User: My minibinder covers a surface of the heat shock protein HspQ made of exposed strands, flanking loops and a helix bearing a tryptophan.

Target: MKERVAKFSIGEVVRHKVFPFRGVIFDVDPEFANTEEWWNSIPAEVRPSKDQPFYHLLAENDENEYVAYVSEQNLVNDESGVPLRNEQIYQIFDMAPSGQFKPKMNFTH

Starting binder: MKKTTIEFKDYELELKDGNIYSDGVEGVTLTLKTFDEQNPLIASITVNKKTGKAAFISVFHNGRFVTAGEVLSPEFIEELVDKALELLEEQ

Backbone model:
């Protein structure tokens, strides 16, 4: 078992350091868990380490809502306070007064 | 804005292009939604534009993400990937 501690948690709002998108984390891989083909499609000059957490985001940019898969090294907390548009977020999370999202307790019922 | 919406079999499809889906990876996402009022299925298939292969499949059903193979056959997933690439070329 790796002893790596993920910097971010499910329900946190994060933004990409380089590209103009942000989202809510809905799953975390402790290290890169996609295909080798995906890995090789990342431009070599910006390819991150596989040995770090990777995050599944319900993401959005100015135009679209989508799912993204992003390395820990390229994420920061998004403290903008701007409401997220991705409707799937509100189907699986409740929003706390702080603006943090918490998974709904009754998803399995 | 590269959005295209069509009806395909029992689904509404929406194609989204122009996004970076990871650390520098370009893709296109085909989203399908059923018209089932009680338990709509919403699936998103992201296709890597360089390889032409699916990179992410997320399936949302019954208020949660589920395993794609639970509700989509591999053959249908391949058909959706082909549809995404076809629609992308038409733009």
């Amino acid at each position: 078992m790796k002893e790596r501690v993920a910097k971010f948690s499910i329900g946190e709002v994060v933004r990409h350091k380089v590209f103009p998108f942000r989202g809510v984390i809905f799953d975390v891989d402790p290290e890169f868990a996609n295909t080798e083909e995906w890995w090789n499609s990342i431009p070599a000059e910006v390819r991150p380490s596989k040995d770090q957490p990777f995050y599944h985001l319900l993401a959005e940019n100015d135009e679209n809502e989508y799912v993204a898969y992003v390395s820990e090294q390229n994420l920061v907390n998004d403290e903008s306070g701007v409401p997220l548009r991705n409707e799937q977020i509100y189907q699986i999370f409740d929003m706390a007064p702080s603006g943090q999202f918490k998974p709904k307790m009754n998803f399995t019922h | 804005m590269k959005k295209t919406t069509i009806e395909f079999k029992d689904y509404e499809l929406e194609l989204k292009d122009g996004n970076i889906y990871s650390d520098g990876v370009e893709g296109v996402t085909l989203t399908l939604k059923t018209f089932d009022e009680q338990n709509p299925l919403i699936a998103s298939i992201t296709v890597n534009k360089k390889t032409g292969k699916a990179a992410f499949i997320s399936v949302f059903h019954n208020g949660r993400f589920v395993t794609a193979g639970e509700v989509l056959s591999p053959e249908f997933i391949e058909e959706l990937v082909d549809k995404a690439l076809e629609l992308l070329e038409e733009q």

Model: Every structure and change in binding discussed here is a prediction, with no measurement behind it. Each candidate is built on the best design so far and compared with it.

User: Does the binder with I20K and K53E bind more tightly?

Model: No, predicted binding is far weaker. Binder loop residues Ile20 and Lys53 originally rest against target Phe19 and Glu37, respectively. The candidate has no reliable placement, but a charge beside an aromatic ring and an acid beside another acid are both plausible liabilities.

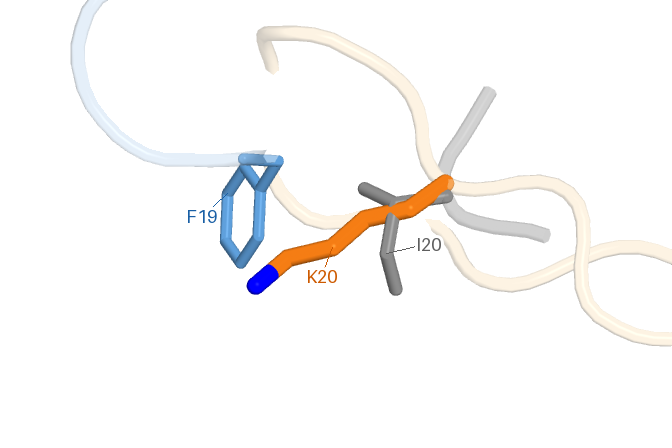
I20K is overlaid on the earlier pose near target Phe19, with the old side chain gray, the new one orange and the target blue. The close-ups each come from a single predicted structure, whose polar contacts are dashed; the discussion ignores those that don't recur across predictions.

User: What do D23S and N62W do to the interaction?

Model: They are predicted to loosen it greatly, leaving the pose uncertain. Binder loop residue Asp23 hydrogen-bonds to target His16, Ser71 and Asn74, a network that a shorter, neutral serine probably cannot sustain. Binder Asn62 has no lasting contact, though tryptophan there could also hurt.

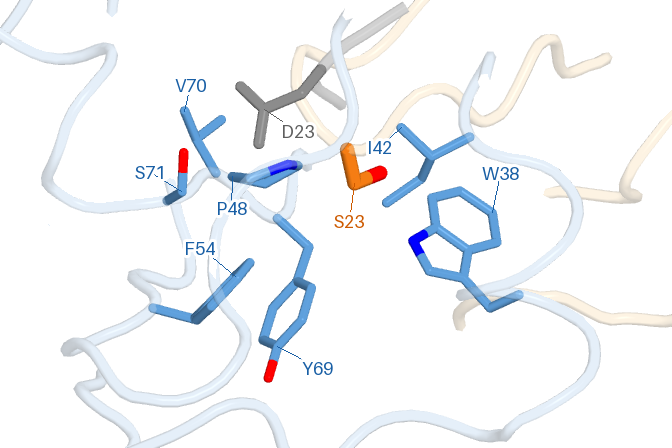
D23S is overlaid on the earlier pose near target Pro48 and Ser71.

User: Could K16L and F60A give a tighter hold?

Model: No, the modelled hold is looser, with no dependable pose. On the binder's strands, leucine cannot reproduce Lys16's salt bridge to target Glu65, and alanine lacks the ring that Phe60 lays against target Gln91 and Ile92. Either loss could matter.

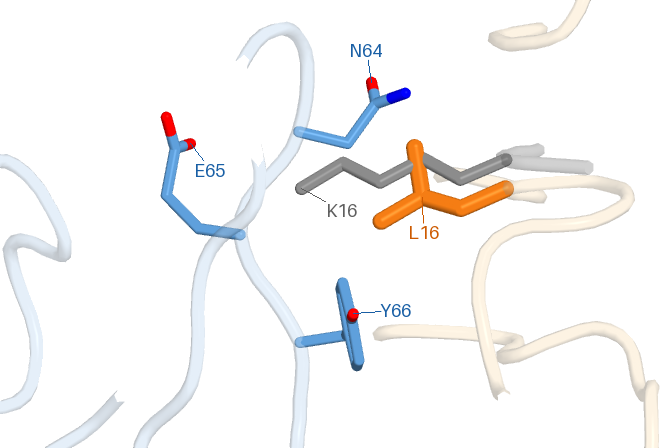
K16L appears beside target Asn64, Glu65 and Tyr66.

User: Is I20Y with A55Y worth synthesizing for tighter binding?

Model: No, it is expected to bind worse. Binder Ile20 meets target Phe19, while binder Ala55, on the fourth strand, meets target Trp38. Tyrosines may crowd these spots, although their placement is unresolved.

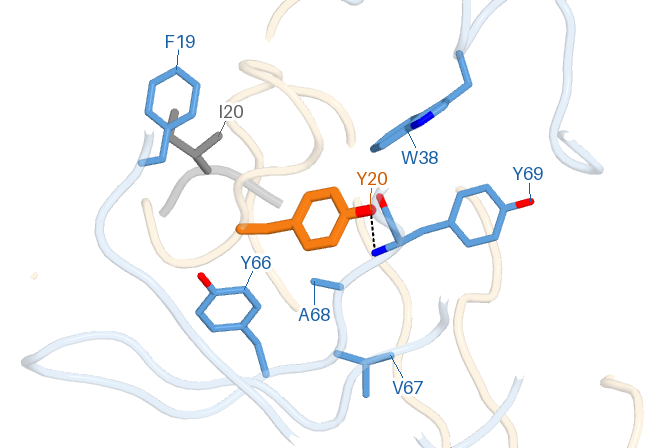
I20Y appears with target Phe19, Trp38 and Tyr66.

User: Judge S22W with T29W: does binding drop?

Model: Yes, predicted binding drops sharply. Binder Ser22 nestles against target Trp38 and hydrogen-bonds to the backbone of target Tyr69; binder Thr29 grazes target Tyr66. No clear pose emerges, perhaps because there is too little room for tryptophan.

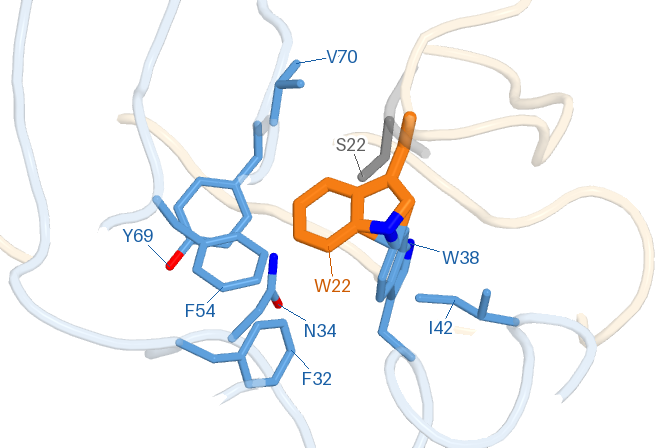
S22W appears among target Trp38, Phe54 and Tyr69.

User: Does the candidate with Y21G and D23R bind more tightly?

Model: No, computed binding is much weaker and the pose doubtful. Glycine removes the ring that binder Tyr21 sets against target Tyr66 and may slacken the loop. Arginine reverses binder Asp23's charge, probably disrupting its hydrogen bonds.

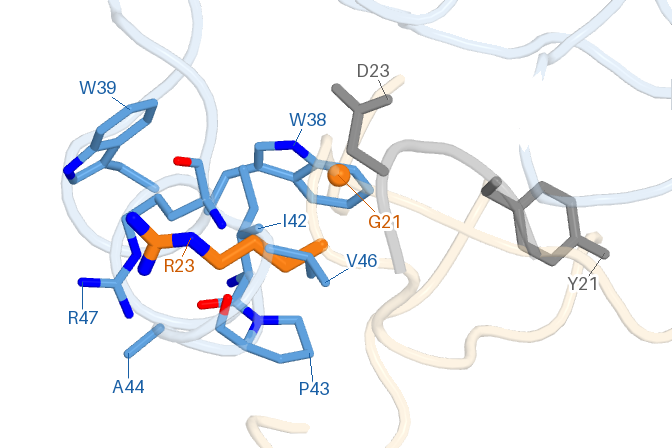
Y21G and D23R are overlaid on the earlier pose near target Trp38, Ile42 and Arg47.

User: What is the effect of N19D and L72V?

Model: The modelled interaction loosens greatly, with no settled arrangement. Binder loop residue Asn19 hydrogen-bonds to target Asn61 and Asn64, and aspartate would trade its donor group for a charge. Binder Leu72 makes no stable contact, so any effect there may be indirect.

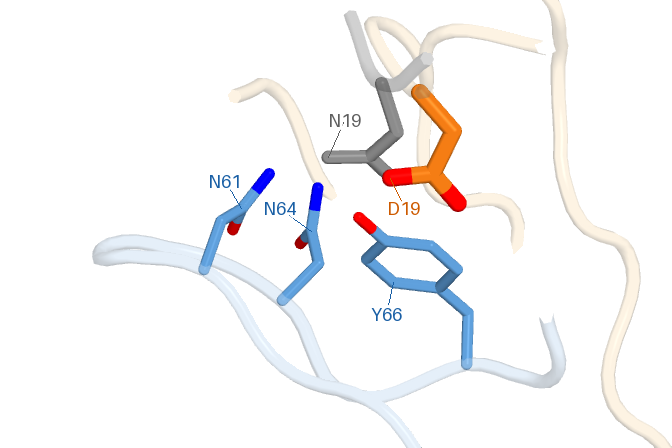
N19D is overlaid on the earlier pose near target Asn61, Asn64 and Tyr66.

User: Could S22A and F60Y strengthen the hold?

Model: No, the predicted hold stays similar. Binder Ala22 still touches target Trp38 but loses the bond to target Tyr69. Binder Tyr60 keeps the old packing and adds a hydrogen bond to target Gln91's backbone. Gains and losses may cancel.

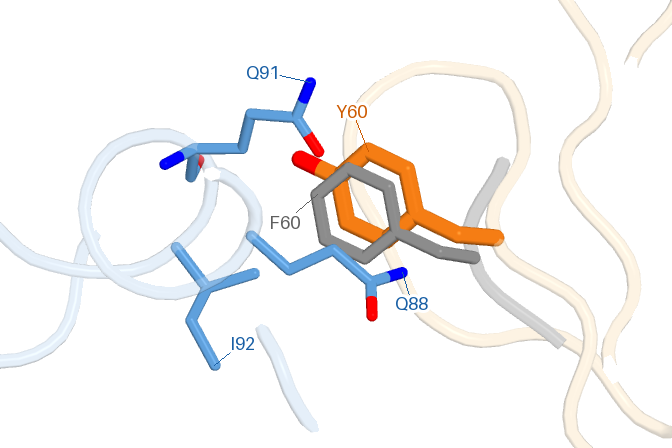
F60Y appears beside target Gln88, Gln91 and Ile92.

User: Would V25S with F65R be worth making?

Model: No, it is expected to bind far worse, and its position is unclear. Binder Val25 contacts target Trp38 and Ile42, while binder Phe65 covers target Phe26, Leu58 and Ile92. Polar replacements in these loops probably suit such greasy patches poorly.

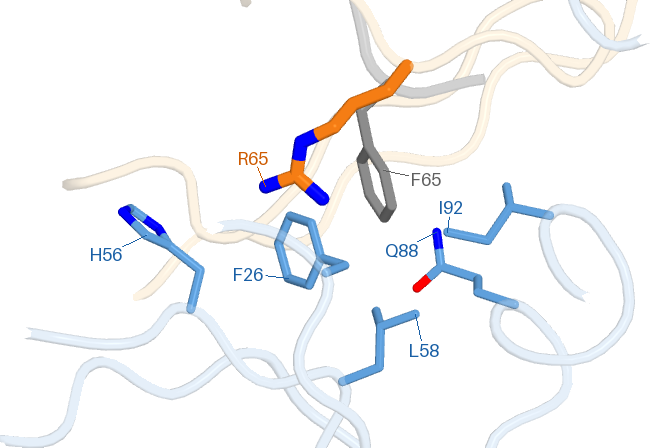
F65R is overlaid on the earlier pose near target Phe26, Leu58 and Ile92.

User: Does binding drop with K3R and K50R?

Model: No, it holds steady in the prediction. Both replacements preserve charge. Binder Arg3 adds a hydrogen bond to target Asn64 and a salt bridge to target Glu65, while binder Arg50 only skims the surface. Extra contacts need not bring a benefit.

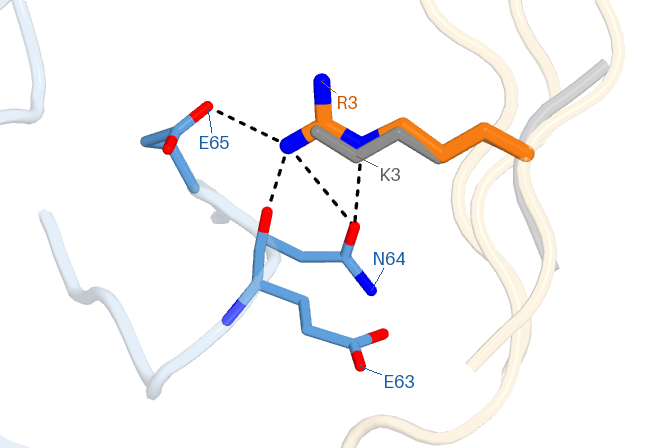
K3R appears beside target Glu63, Asn64 and Glu65.

User: Do N19E and F56E make binding tighter?

Model: No, predicted binding is far weaker, without a trustworthy pose. The binder loses Asn19's amide and the ring that Phe56 rests on target Trp38. Added negative charge may also be unwelcome on a surface already bearing acids.

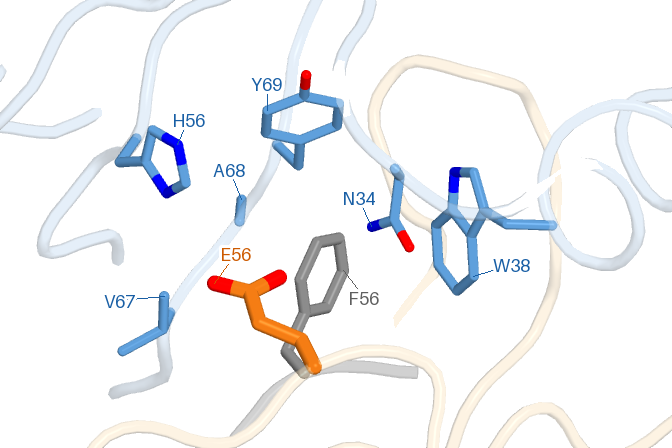
F56E is overlaid on the earlier pose near target Trp38, His56 and Val67.

User: How do K16T and S22T affect the interaction?

Model: It is predicted to hold about level. Binder Thr16 gives up the salt bridge to target Glu65, while binder Thr22 retains serine's contacts and adds a hydrogen bond to target Trp38. That bridge seems dispensable in this pairing.

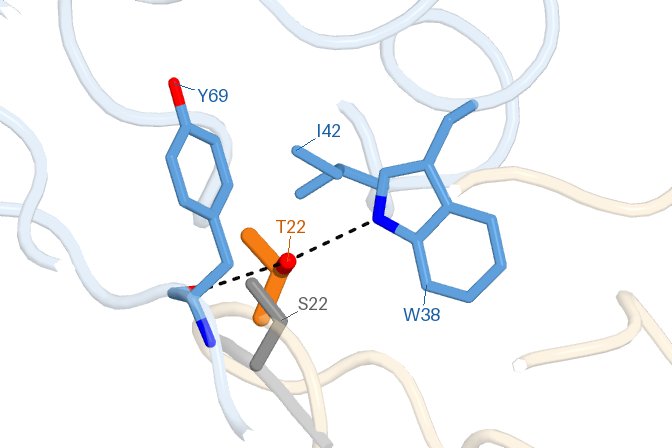
S22T appears beside target Trp38, Ile42 and Tyr69.

User: Could K53H and S58M tighten the hold?

Model: No, the computed hold is similar. Binder His53 adds a hydrogen bond to target Glu37, and binder Met58 leans on target Val67, which serine only brushes. The starting binder remains the best design so far.

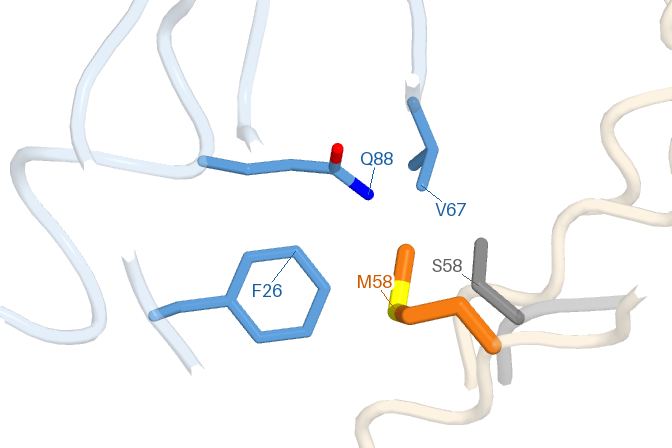
S58M appears beside target Phe26, Val67 and Gln88.

User: Is S44N with F56N worth synthesizing?

Model: Likely yes: predicted binding improves, and both replacements carry forward. On the binder's third strand, Asn44 reaches target Val67 and hydrogen-bonds to target Gln88, where serine has no lasting contact. Binder Asn56 surrenders the packing against target Trp38. The longer reach at binder position 44 may outweigh that loss, but neither replacement is tested alone.

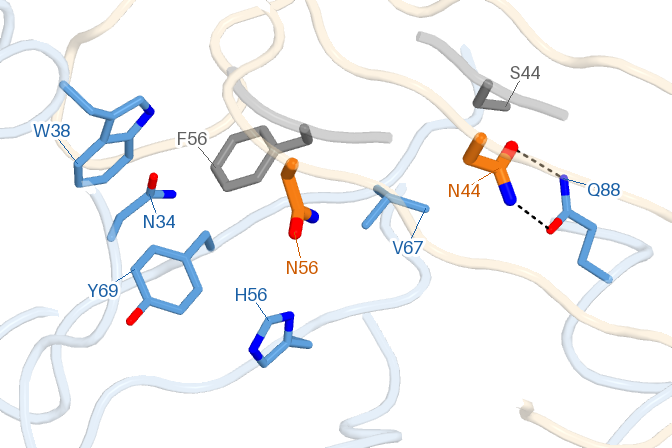
S44N and F56N appear with target Trp38, Val67 and Gln88.

User: Judge K16V with R64P: does binding fall?

Model: Yes, modelled binding falls steeply, and the pose becomes unreliable. In the best design so far, binder Lys16 and Arg64 hydrogen-bond to the backbones of target Glu65 and Asn106, respectively. Neither new side chain can do that, and proline may distort its loop.

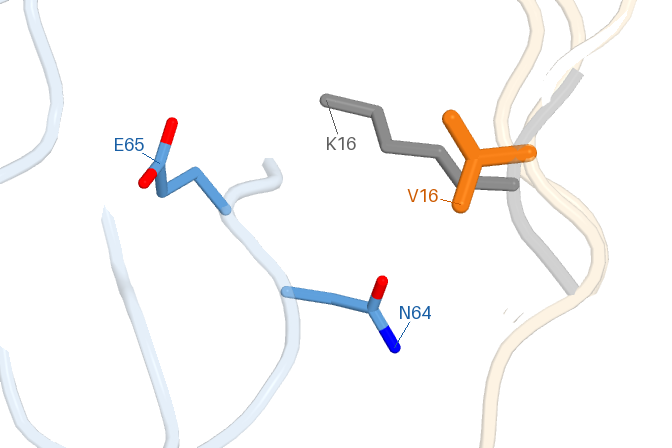
K16V appears beside target Asn64 and Glu65.

User: Does the candidate with S58N and F65L bind more tightly?

Model: Yes, it is predicted to, and both are kept. Binder Asn58 presses against target Phe26, which serine merely grazes, and hydrogen-bonds to target His56. Binder Leu65 keeps a hydrophobic contact with that same Phe26, trading contacts with target Thr108 and His109 for Asp27. Together they may fit this partly polar patch better.

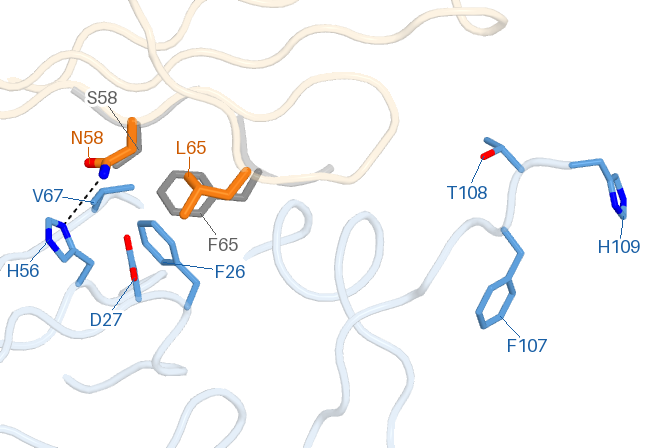
S58N and F65L appear with target Phe26, Asp27 and His56.

User: What do G18P and Y21P do to the interaction?

Model: They tighten it in the prediction and carry forward. Unlike glycine, binder Pro18 lies against target Tyr66 and forms a backbone hydrogen bond to target Asn61. Binder Pro21 meets target Phe19, giving up tyrosine's contacts with target Trp38, Tyr66 and Tyr69. The prolines may compensate by stiffening the loop in a suitable shape.

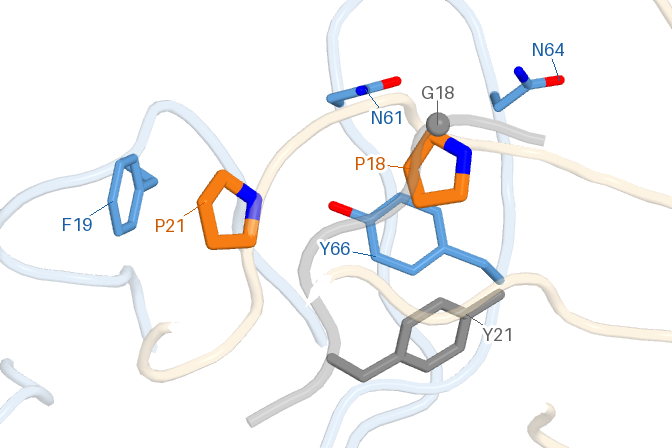
G18P and Y21P appear near target Phe19, Asn61 and Tyr66, with the old binder overlaid on the new pose.

User: Could K3Q and I42T give a tighter hold?

Model: Yes, the computed hold is tighter, so both stay. Binder Gln3 loses lysine's salt bridge to target Glu65, and binder Thr42 keeps contact with target Gln88 but not Gln91. These losses don't explain the gain, though new packing elsewhere, of binder Phe60 and Arg64 against target Leu58 and Phe107, may contribute.

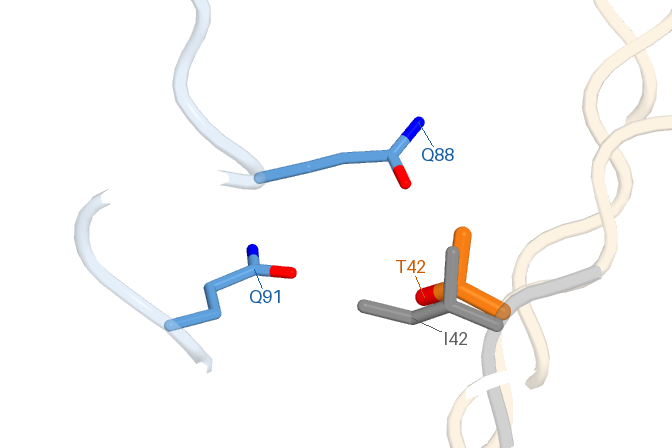
I42T appears beside target Gln88 and Gln91.

User: Is G24E with N56R worth making?

Model: No, it is expected to bind far worse, with no convincing pose. Binder Gly24 lies close to target Ser41, Pro43 and Val46, and binder Asn56 now hydrogen-bonds to target Asn34. Long, charged side chains may fit poorly at either site.

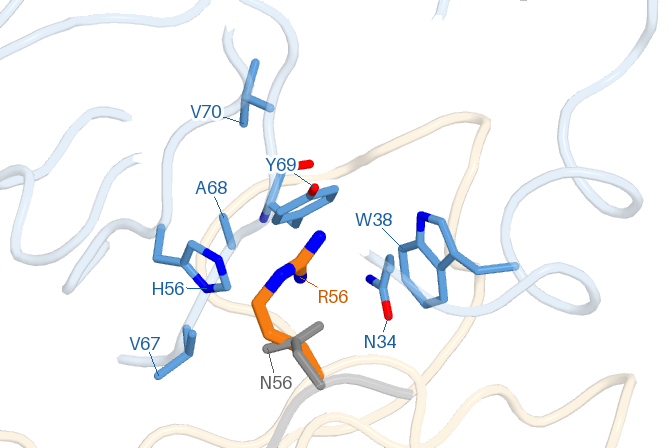
N56R is overlaid on the earlier pose near target Asn34, Trp38 and His56.

User: Which design is best overall?

Model: The one carrying S44N, F56N, S58N, F65L, G18P, Y21P, K3Q and I42T. Its predicted binding is far better than the starting binder's, and its interface is confidently modelled.

Final binder: MKQTTIEFKDYELELKDPNIPSDGVEGVTLTLKTFDEQNPLTANITVNKKTGKAANINVFHNGRLVTAGEVLSPEFIEELVDKALELLEEQ

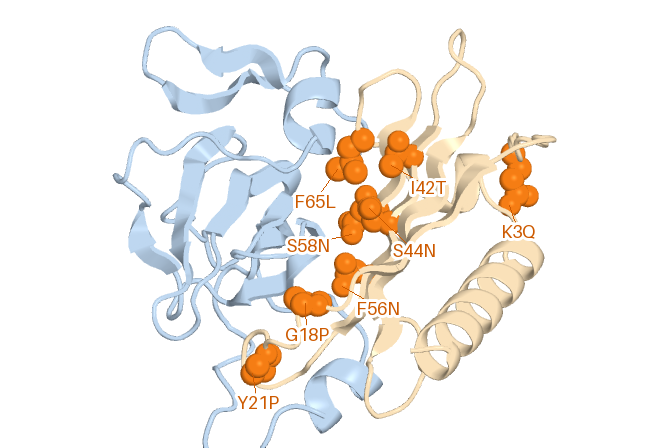
The final complex shows the target in pale blue and the binder in pale orange, with changed side chains as orange spheres.

User: What does this target want from a binder?

Model: The predictions favor a binder loop with prolines at 18 and 21 against target Tyr66 and Phe19, a hydrophobic Ile20, a small residue at 22, and Asp23 bonding to target His16, Ser71 and Asn74. On the binder's strands, they favor asparagines at 44, 56 and 58, whose neutral amides pair with target Gln88, Asn34 and His56. Nonpolar side chains complete the fit: binder Val25 and Ala55 against target Trp38, and binder Phe60 and Leu65 around target Phe26.

They argue against acids at binder position 19, bulky rings at 22 or 55, and new charges at 20, 24, 56 or 65. Because the replacements come in pairs, each of these single-position preferences remains an inference.